# Mutating an antibody against an ABM domain-containing protein

A glutamate on one of the target's helices lay at the middle of this binding site, flanked by lysine and arginine, with an exposed stretch of strand nearby. The target was an ABM domain-containing protein from Bacteroidota, and the binder was an antibody Fv. All structures and changes in binding described here were predicted by computation, and none was measured.

Target sequence: MTKKVFAYIWEYIVKEEYMTEFEKVYGPEGDWVQLFRKGKGYFATDLDQDMHSTNRFLTVDYWNTKEDRDNFHKKYSKEFLELDKHCERFTEQERLIGDFDTTMNRYYKM

Starting antibody: VH: QVQLQQPGSELVRPGASVKLSCKASGYTDTLLLLHWVKQRPGQGLEWIGNIALTNRKTNYNEKFKRKATLTVDTSSNTAYMELSSLTSEDSAVYFCTVEAFEYWGQGTSVTVSS VL: DVVMTQTPLSLPVSLGDQASISCRSSQSYLHDNYVQRVHWYLQKPGQSPKLLIYKVSILNSGVPDRFSGSGSGTDFTLKISRVEAEDLGVYFCSQRVHNPRTFGGGTKLEIK

Predicted complex (target, then binder):
Amino acid sequence: MTKKVFAYIWEYIVKEEYMTEFEKVYGPEGDWVQLFRKGKGYFATDLDQDMHSTNRFLTVDYWNTKEDRDNFHKKYSKEFLELDKHCERFTEQERLIGDFDTTMNRYYKM
Amino acid sequence: QVQLQQPGSELVRPGASVKLSCKASGYTDTLLLLHWVKQRPGQGLEWIGNIALTNRKTNYNEKFKRKATLTVDTSSNTAYMELSSLTSEDSAVYFCTVEAFEYWGQGTSVTVSS
Amino acid sequence: DVVMTQTPLSLPVSLGDQASISCRSSQSYLHDNYVQRVHWYLQKPGQSPKLLIYKVSILNSGVPDRFSGSGSGTDFTLKISRVEAEDLGVYFCSQRVHNPRTFGGGTKLEIK
Repeated sequence: MTKKVFAYIWEYIVKEEYMTEFEKVYGPEGDWVQLFRKGKGYFATDLDQDMHSTNRFLTVDYWNTKEDRDNFHKKYSKEFLELDKHCERFTEQERLIGDFDTTMNRYYKM
Repeated sequence: QVQLQQPGSELVRPGASVKLSCKASGYTDTLLLLHWVKQRPGQGLEWIGNIALTNRKTNYNEKFKRKATLTVDTSSNTAYMELSSLTSEDSAVYFCTVEAFEYWGQGTSVTVSS
Repeated sequence: DVVMTQTPLSLPVSLGDQASISCRSSQSYLHDNYVQRVHWYLQKPGQSPKLLIYKVSILNSGVPDRFSGSGSGTDFTLKISRVEAEDLGVYFCSQRVHNPRTFGGGTKLEIK
């Protein structure tokens, strides 16, 4: 079974002293996911750690549609901004890899 | 929302030390990083350093490493900055603030009087 | 240290004027997709600074839409479309790309 969703990918270069806190906040049970779950159409988040550069992480956030994610940003813009400002300390660099129309297998395949 | 409370002023003698406080409230657990910023009259802002309330890790601007010592009392959610060997160049307003500098204390005016 | 150079040092205006304040960084982070951690603050006499603009162009909560920020690389600009009395004070830019975090020297927005 396949599903089509909207996804975006961020890259983070994490400061060594904050790696544990970053993983906690950005992970699948972390503060970002807890915030995203308030939005209609939020689907899932992956946190990927680069095996060859262990301070490099990707997040992939999945939403049913781009419109759902855009509506979330409008409705929760204050909470998003406050969490983002708080999280500045964790990273040396942040880079948007891109926005994607994603075809995926269901979570059952994992 | 974060609130930061600082005493209004301190009058100290040259060569002495002073310990400034910043009491934090209204924050969510574990993520608060407190910064200290110096402003001399009519001058710009200088970042002194920061301390994480949860693990007491510090980062200092090299310029202030021998001047300032940052500590925390986790039971009272109060950060401290001790300034040592005071001179007239230490006369300034000292602010505490949080990451991204969106919430600021009112600042403590330190006057070093010879 | 990264030096943030603000111009002008003083900007006299009449209420209702447009205002433009420049901040130039001595170092750059030029790739388009990278987050530029350059922020803007307003400090009124006897008060602490207040965050106006976060990450070059994002208005902080409660900041009126007459404020805007733009720029990339080394050159950043804050604009006010119609200056009001509450906008008077000293504006600072800052950077958090390199340690230590540094501030511009300030631009005083004042009445002619």

Numbering runs sequentially along each chain. Antibody residues are marked heavy or light, and all others belong to the target. Each variant was compared with the parent sequence, the best design up to that point.

## Heavy leucine 31 to threonine, leucine 33 to aspartate and glutamate 99 to histidine; light tyrosine 54 to arginine

Heavy Leu31 and Leu33 in CDR-H1 contacted Arg89, and heavy Glu99 in CDR-H3 lay against Glu88 and Arg89. Light Tyr54, a framework residue, covered Leu81, Asp84, Lys85 and Glu88. In silico, affinity fell far below that of the parent sequence. The variant could not be placed reliably on the target, so no contacts explained which mutation was responsible.

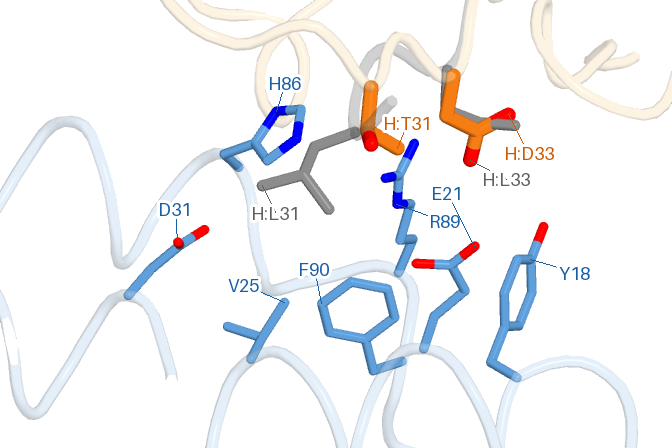
Heavy leucine 31 to threonine and leucine 33 to aspartate, overlaid on the earlier pose near target Tyr18, His86 and Arg89, with old side chains gray, new ones orange and target residues blue. Only one of the repeated predictions is pictured each time, with dashes for its possible hydrogen bonds; some don't hold up in repeat predictions, and the text doesn't count them.

## Light arginine 37 to phenylalanine

Light Arg37 in CDR-L1 touched Glu88, hydrogen-bonded to Thr91 and formed a salt bridge with Glu94. The model indicated improved binding, and the variant became the parent sequence. The new ring rested on Glu88 and Glu94, while light Ile58 reached Leu81 and light Arg96 bonded to the Glu92 backbone. Covering the glutamates' carbon chains, along with these adjustments, apparently outweighed the salt bridge.

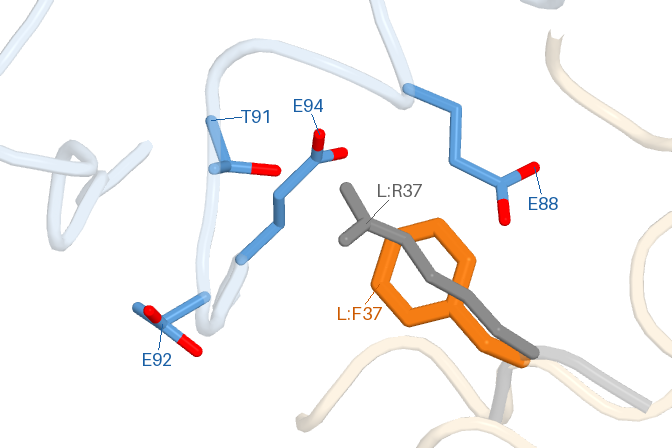
Light arginine 37 to phenylalanine, beside target Glu88, Thr91 and Glu94.

## Light histidine 31 to aspartate, tyrosine 34 to isoleucine and proline 100 to threonine

In CDR-L1, light Tyr34 lay against Arg95. Neither light His31 nor light Pro100, in CDR-L3, had a lasting contact. The predicted affinity far exceeded that of the parent sequence, and all three mutations were carried forward.

Light Asp31 formed a salt bridge with Arg95, light Ile34 packed against Gln93 and Arg95, and light Thr100 stayed clear of the target. Heavy Lys57 also paired with Glu17. Matching both the charge and the carbon chain of Arg95 plausibly helped, although the mutations' contributions could not be separated.

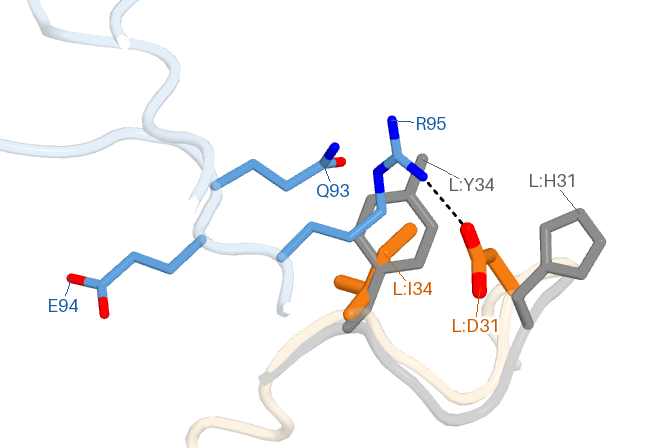
Light tyrosine 34 to isoleucine and histidine 31 to aspartate, near target Gln93 and Arg95.

## Light asparagine 60 to valine

Light Asn60 in CDR-L2 hydrogen-bonded to Lys85. In silico, the valine variant's affinity declined relative to the parent sequence. Valine only grazed Leu81 and Lys85, and light Ser61 lost its bond to Glu82. The lysine probably needed a polar partner here.

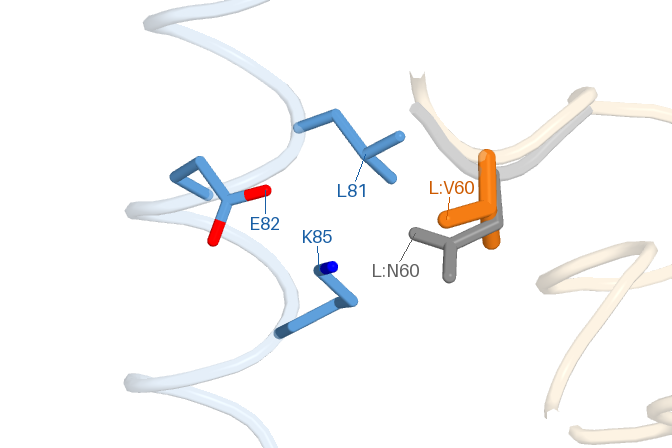
Light asparagine 60 to valine, near target Leu81, Glu82 and Lys85.

## Heavy asparagine 55 to histidine; light asparagine 33 to tyrosine and isoleucine 34 to glutamine

Heavy Asn55 in CDR-H2 brushed Glu17. Light Asn33 paired backbone to backbone with Leu96, and light Ile34 covered Gln93 and Arg95. Modelled binding was impaired. Heavy His55 packed on Glu17, and light Tyr33 kept the backbone bond and reached Arg95, but light Gln34 sat only loosely against the strand. Losing isoleucine's packing was one possible cause.

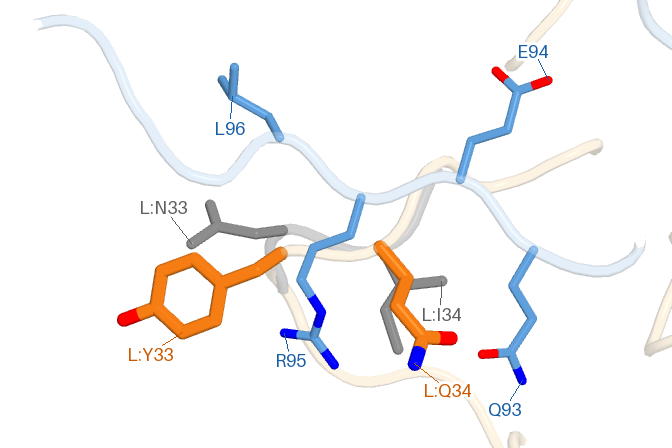
Light asparagine 33 to tyrosine and isoleucine 34 to glutamine, along target Gln93 to Leu96.

## Heavy asparagine 55 to tyrosine and glutamate 99 to lysine; light asparagine 33 to glutamate and valine 35 to lysine

Heavy Asn55 skimmed Glu17, and heavy Glu99 lay against Arg89 and the like-charged Glu88. Light Asn33 and Val35 made backbone bonds to Leu96 and Glu94, with the valine also touching Trp10. The computed affinity trailed that of the parent sequence by a wide margin.

Heavy Tyr55 packed on Glu17 and the backbone bonds survived. Heavy Lys99, however, paired with Glu82, while light His39 and Tyr54 lost their hydrogen bonds to Glu88. The new salt bridge may have come at the expense of that central network.

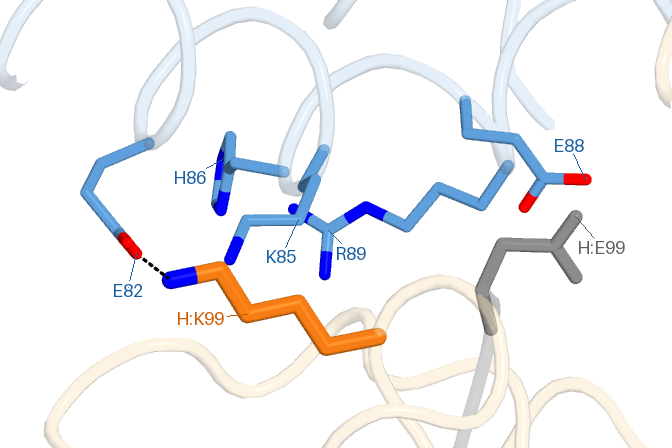
Heavy glutamate 99 to lysine, among target Glu82, Lys85, His86, Glu88 and Arg89.

## Light histidine 98 to glycine

Light His98 in CDR-L3 made only glancing contact with Glu92. In silico, the variant's affinity was on par with the parent sequence, which was retained. Glycine was similarly marginal, suggesting that the histidine contributed little.

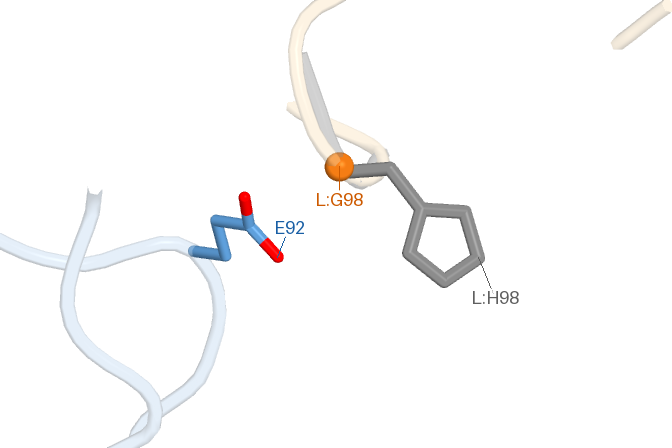
Light histidine 98 to glycine, near target Glu92.

## Light phenylalanine 37 to leucine, tyrosine 54 to glycine and serine 61 to asparagine

Light Phe37 rested on Glu88 and Glu94, and light Ser61 bonded to Glu82. Light Tyr54 spanned Leu81, Asp84 and Lys85, hydrogen-bonding to Glu88 and the Asp84 backbone. The model indicated severely impaired binding and gave no dependable pose. Removing both aromatic rings may have stripped away too much packing.

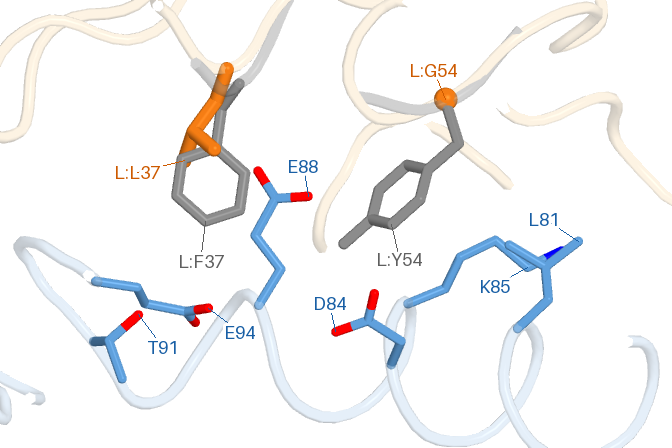
Light tyrosine 54 to glycine and phenylalanine 37 to leucine, overlaid on the earlier pose near target Leu81, Asp84, Lys85, Glu88 and Glu94.

## Heavy aspartate 29 to serine and asparagine 55 to histidine; light isoleucine 34 to asparagine and serine 61 to glutamate

Heavy Asp29 had no stable contact, and heavy Asn55 grazed Glu17. Light Ile34 covered Gln93 and Arg95, and light Ser61 bonded to Glu82. The expected affinity fell far short of the parent sequence's.

Heavy His55 bonded to the Glu17 backbone, but light Asn34 no longer packed on Gln93. Light Glu61 gained a salt bridge to Lys78 while approaching the like-charged Glu82. That repulsion and the reduced strand packing could both have contributed.

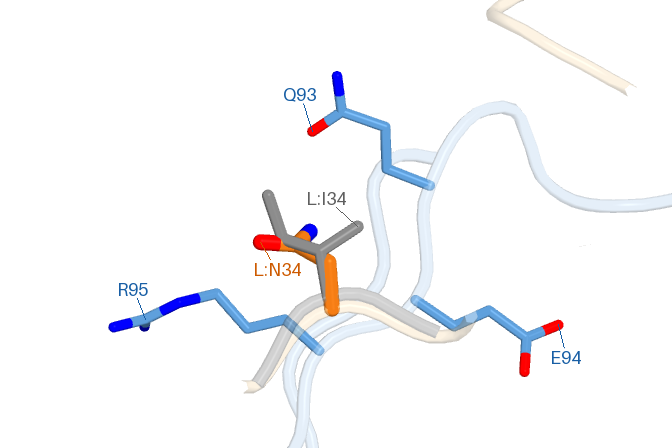
Light isoleucine 34 to asparagine, beside target Gln93, Glu94 and Arg95.

## Light asparagine 33 to glycine, tyrosine 54 to isoleucine and arginine 96 to threonine

Light Asn33 contacted Leu96, and light Tyr54 lay along the helix. Light Arg96 in CDR-L3 formed a salt bridge with Glu88 and bonded to the backbones of Glu88, Thr91 and Glu92. In silico, affinity dropped steeply. Light Gly33 kept its backbone bond, but light Ile54 packed only on Lys85 and light Thr96 lost contact. The shorter side chains probably could not replace the grip around Glu88.

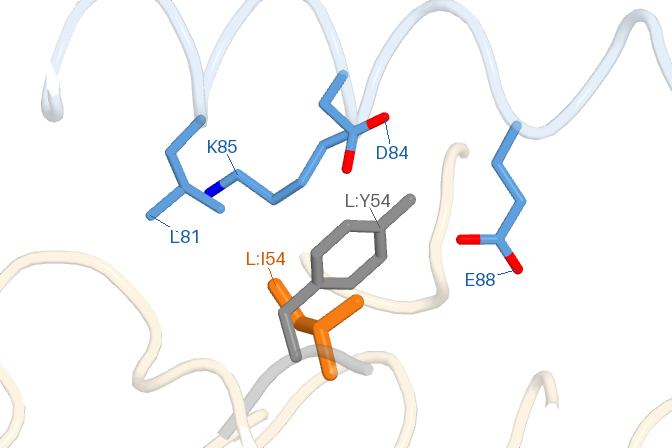
Light tyrosine 54 to isoleucine, facing target Leu81, Asp84, Lys85 and Glu88.

## Light tyrosine 54 to methionine

Light Tyr54 both packed on the helix and hydrogen-bonded to Asp84 and Glu88. The model indicated weaker binding for methionine. It still touched Leu81 and Lys85 but made neither hydrogen bond, and light Arg96 lost its salt bridge to Glu88. This isolated mutation suggested that hydrophobic bulk could not stand in for a ring bearing a hydroxyl.

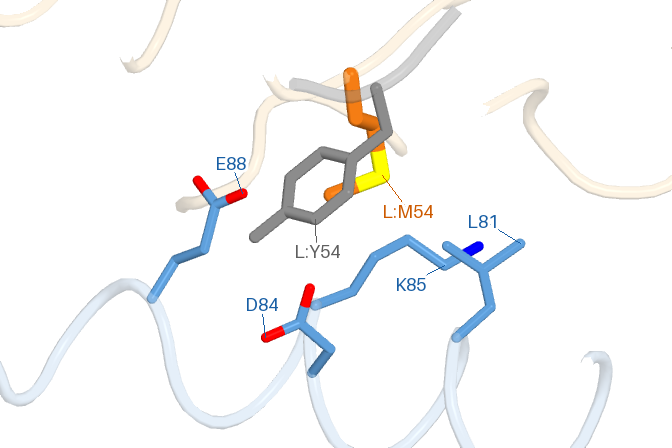
Light tyrosine 54 to methionine, facing target Leu81, Asp84, Lys85 and Glu88.

## Light asparagine 60 to aspartate

Light Asn60 hydrogen-bonded to Lys85. The predicted affinity with aspartate roughly equalled that of the parent sequence, which stayed in place. Aspartate formed a salt bridge with Lys85 but lay near Glu82, so attraction and repulsion may have cancelled. Unlike valine, it preserved a polar contact with the lysine.

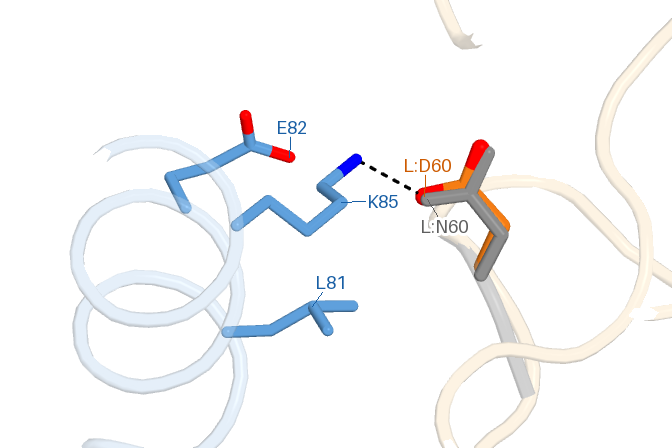
Light asparagine 60 to aspartate, near target Glu82 and Lys85.

## Heavy leucine 33 to valine and asparagine 55 to glutamine; light aspartate 31 to glycine and tyrosine 54 to serine

Heavy Leu33 packed on Arg89, and heavy Asn55 brushed Glu17. Light Asp31 paired with Arg95, and light Tyr54 covered the helix. In silico, affinity declined sharply relative to the parent sequence. Heavy Gln55 reached Tyr18, but heavy Val33 made only faint contacts, and light Gly31 and Ser54 had no lasting ones. The losses at both strand and helix probably added up.

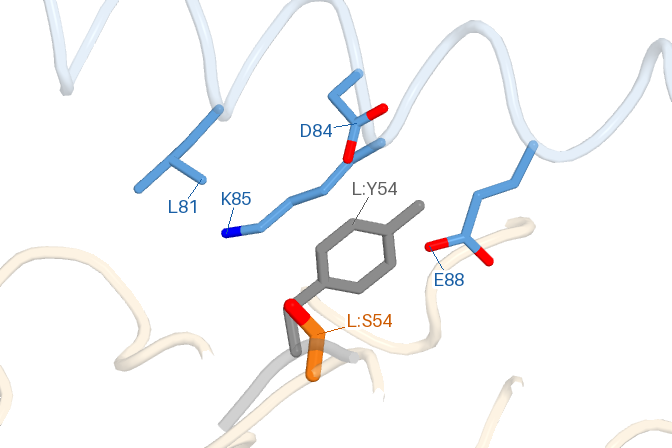
Light tyrosine 54 to serine, facing target Leu81, Asp84, Lys85 and Glu88.

## Heavy lysine 57 to asparagine

Heavy Lys57 in CDR-H2 lay against Glu17 and formed a salt bridge with it. Modelled binding was reduced. Asparagine scarcely reached Glu17, and the heavy chain lost contacts with Tyr18 and packing by heavy Leu33 on Arg89. Lysine's length and charge seemed to secure this edge of the interface.

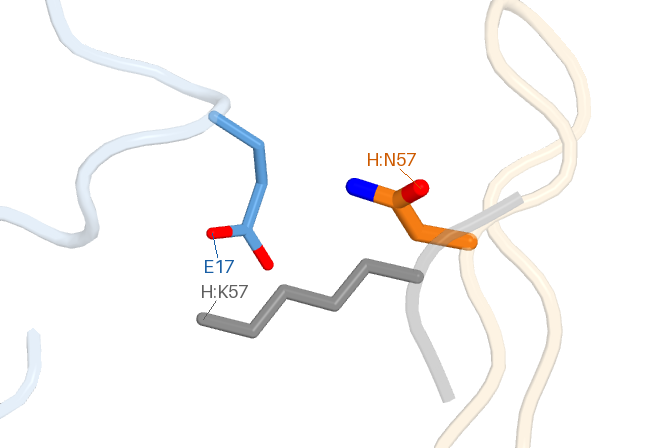
Heavy lysine 57 to asparagine, near target Glu17.

## Heavy alanine 100 to glycine

Heavy Ala100 in CDR-H3 lightly touched Lys85 and Glu88. The computed affinity with glycine about matched that of the parent sequence, which was kept. Glycine still grazed Glu88, and contacts elsewhere were both gained and lost. The methyl group appeared dispensable.

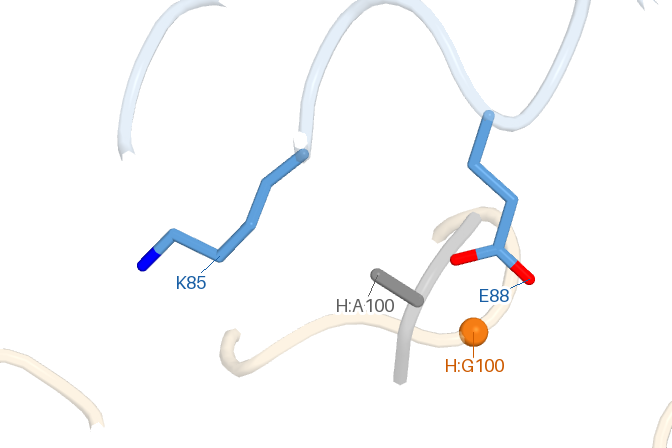
Heavy alanine 100 to glycine, near target Lys85 and Glu88.

## Heavy leucine 33 to aspartate, alanine 52 to isoleucine, asparagine 55 to glutamine and arginine 56 to glycine

Heavy Leu33 packed on Arg89. In CDR-H2, heavy Ala52 touched Tyr18, heavy Asn55 skimmed Glu17 and heavy Arg56 had no persistent contact. In silico, affinity improved, and this variant became the parent sequence.

Heavy Ile52 covered both Glu17 and Tyr18, and heavy Asp33 packed on Arg89 without a salt bridge. Heavy Gln55 and Gly56 added little direct contact, while heavy Glu99 moved away from Glu88. Fuller packing and reduced repulsion were plausible causes, though no mutation was isolated. Heavy Asp33 had also appeared in the first variant, so a group's outcome was a poor guide to any one member.

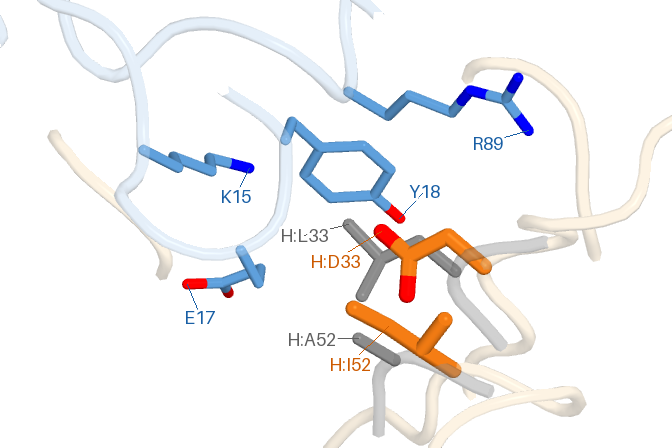
Heavy leucine 33 to aspartate and alanine 52 to isoleucine, near target Glu17, Tyr18 and Arg89.

## The resulting antibody

The best design carried light Asp31, Ile34, Phe37 and Thr100 with heavy Asp33, Ile52, Gln55 and Gly56. It was predicted to bind far better than the starting antibody, with a confidently modelled interface.

Final antibody: VH: QVQLQQPGSELVRPGASVKLSCKASGYTDTLLDLHWVKQRPGQGLEWIGNIILTQGKTNYNEKFKRKATLTVDTSSNTAYMELSSLTSEDSAVYFCTVEAFEYWGQGTSVTVSS VL: DVVMTQTPLSLPVSLGDQASISCRSSQSYLDDNIVQFVHWYLQKPGQSPKLLIYKVSILNSGVPDRFSGSGSGTDFTLKISRVEAEDLGVYFCSQRVHNTRTFGGGTKLEIK

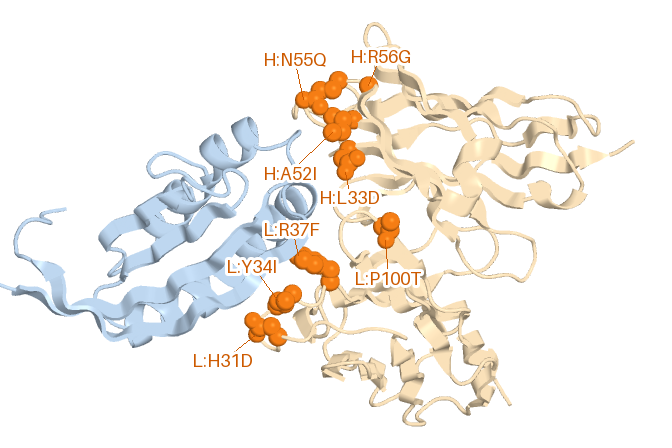
The final complex, with the target pale blue, the antibody pale orange and side chains that differ from the start as orange spheres.

## What the predictions favored

Around Glu88, the predictions favored aromatic packing combined with hydrogen bonds. Light Tyr54 and Phe37 had support from single mutations, while light His39 and Arg96 supplied further polar contacts. Lys85 was best met by asparagine or aspartate at light 60.

Along the strand, light Asn33 and Val35 supplied backbone pairing, and the favored designs met Arg95 with an acid at light 31 and a branched hydrophobic residue at light 34. At Glu17 and Tyr18, they kept a long, positive side chain at heavy 57 and, with less direct evidence, a larger hydrophobic one at heavy 52. Light 98 and heavy 100 tolerated glycine.

The predictions argued against replacing light Tyr54, placing valine at light 60 or exchanging heavy Lys57 for a short, neutral residue. Polar replacements at light 34 and removal of light Arg96 also looked unfavorable, though only in combinations. A new salt bridge offered no assured gain when it crowded Glu82 with like charge or accompanied lost bonds to Glu88.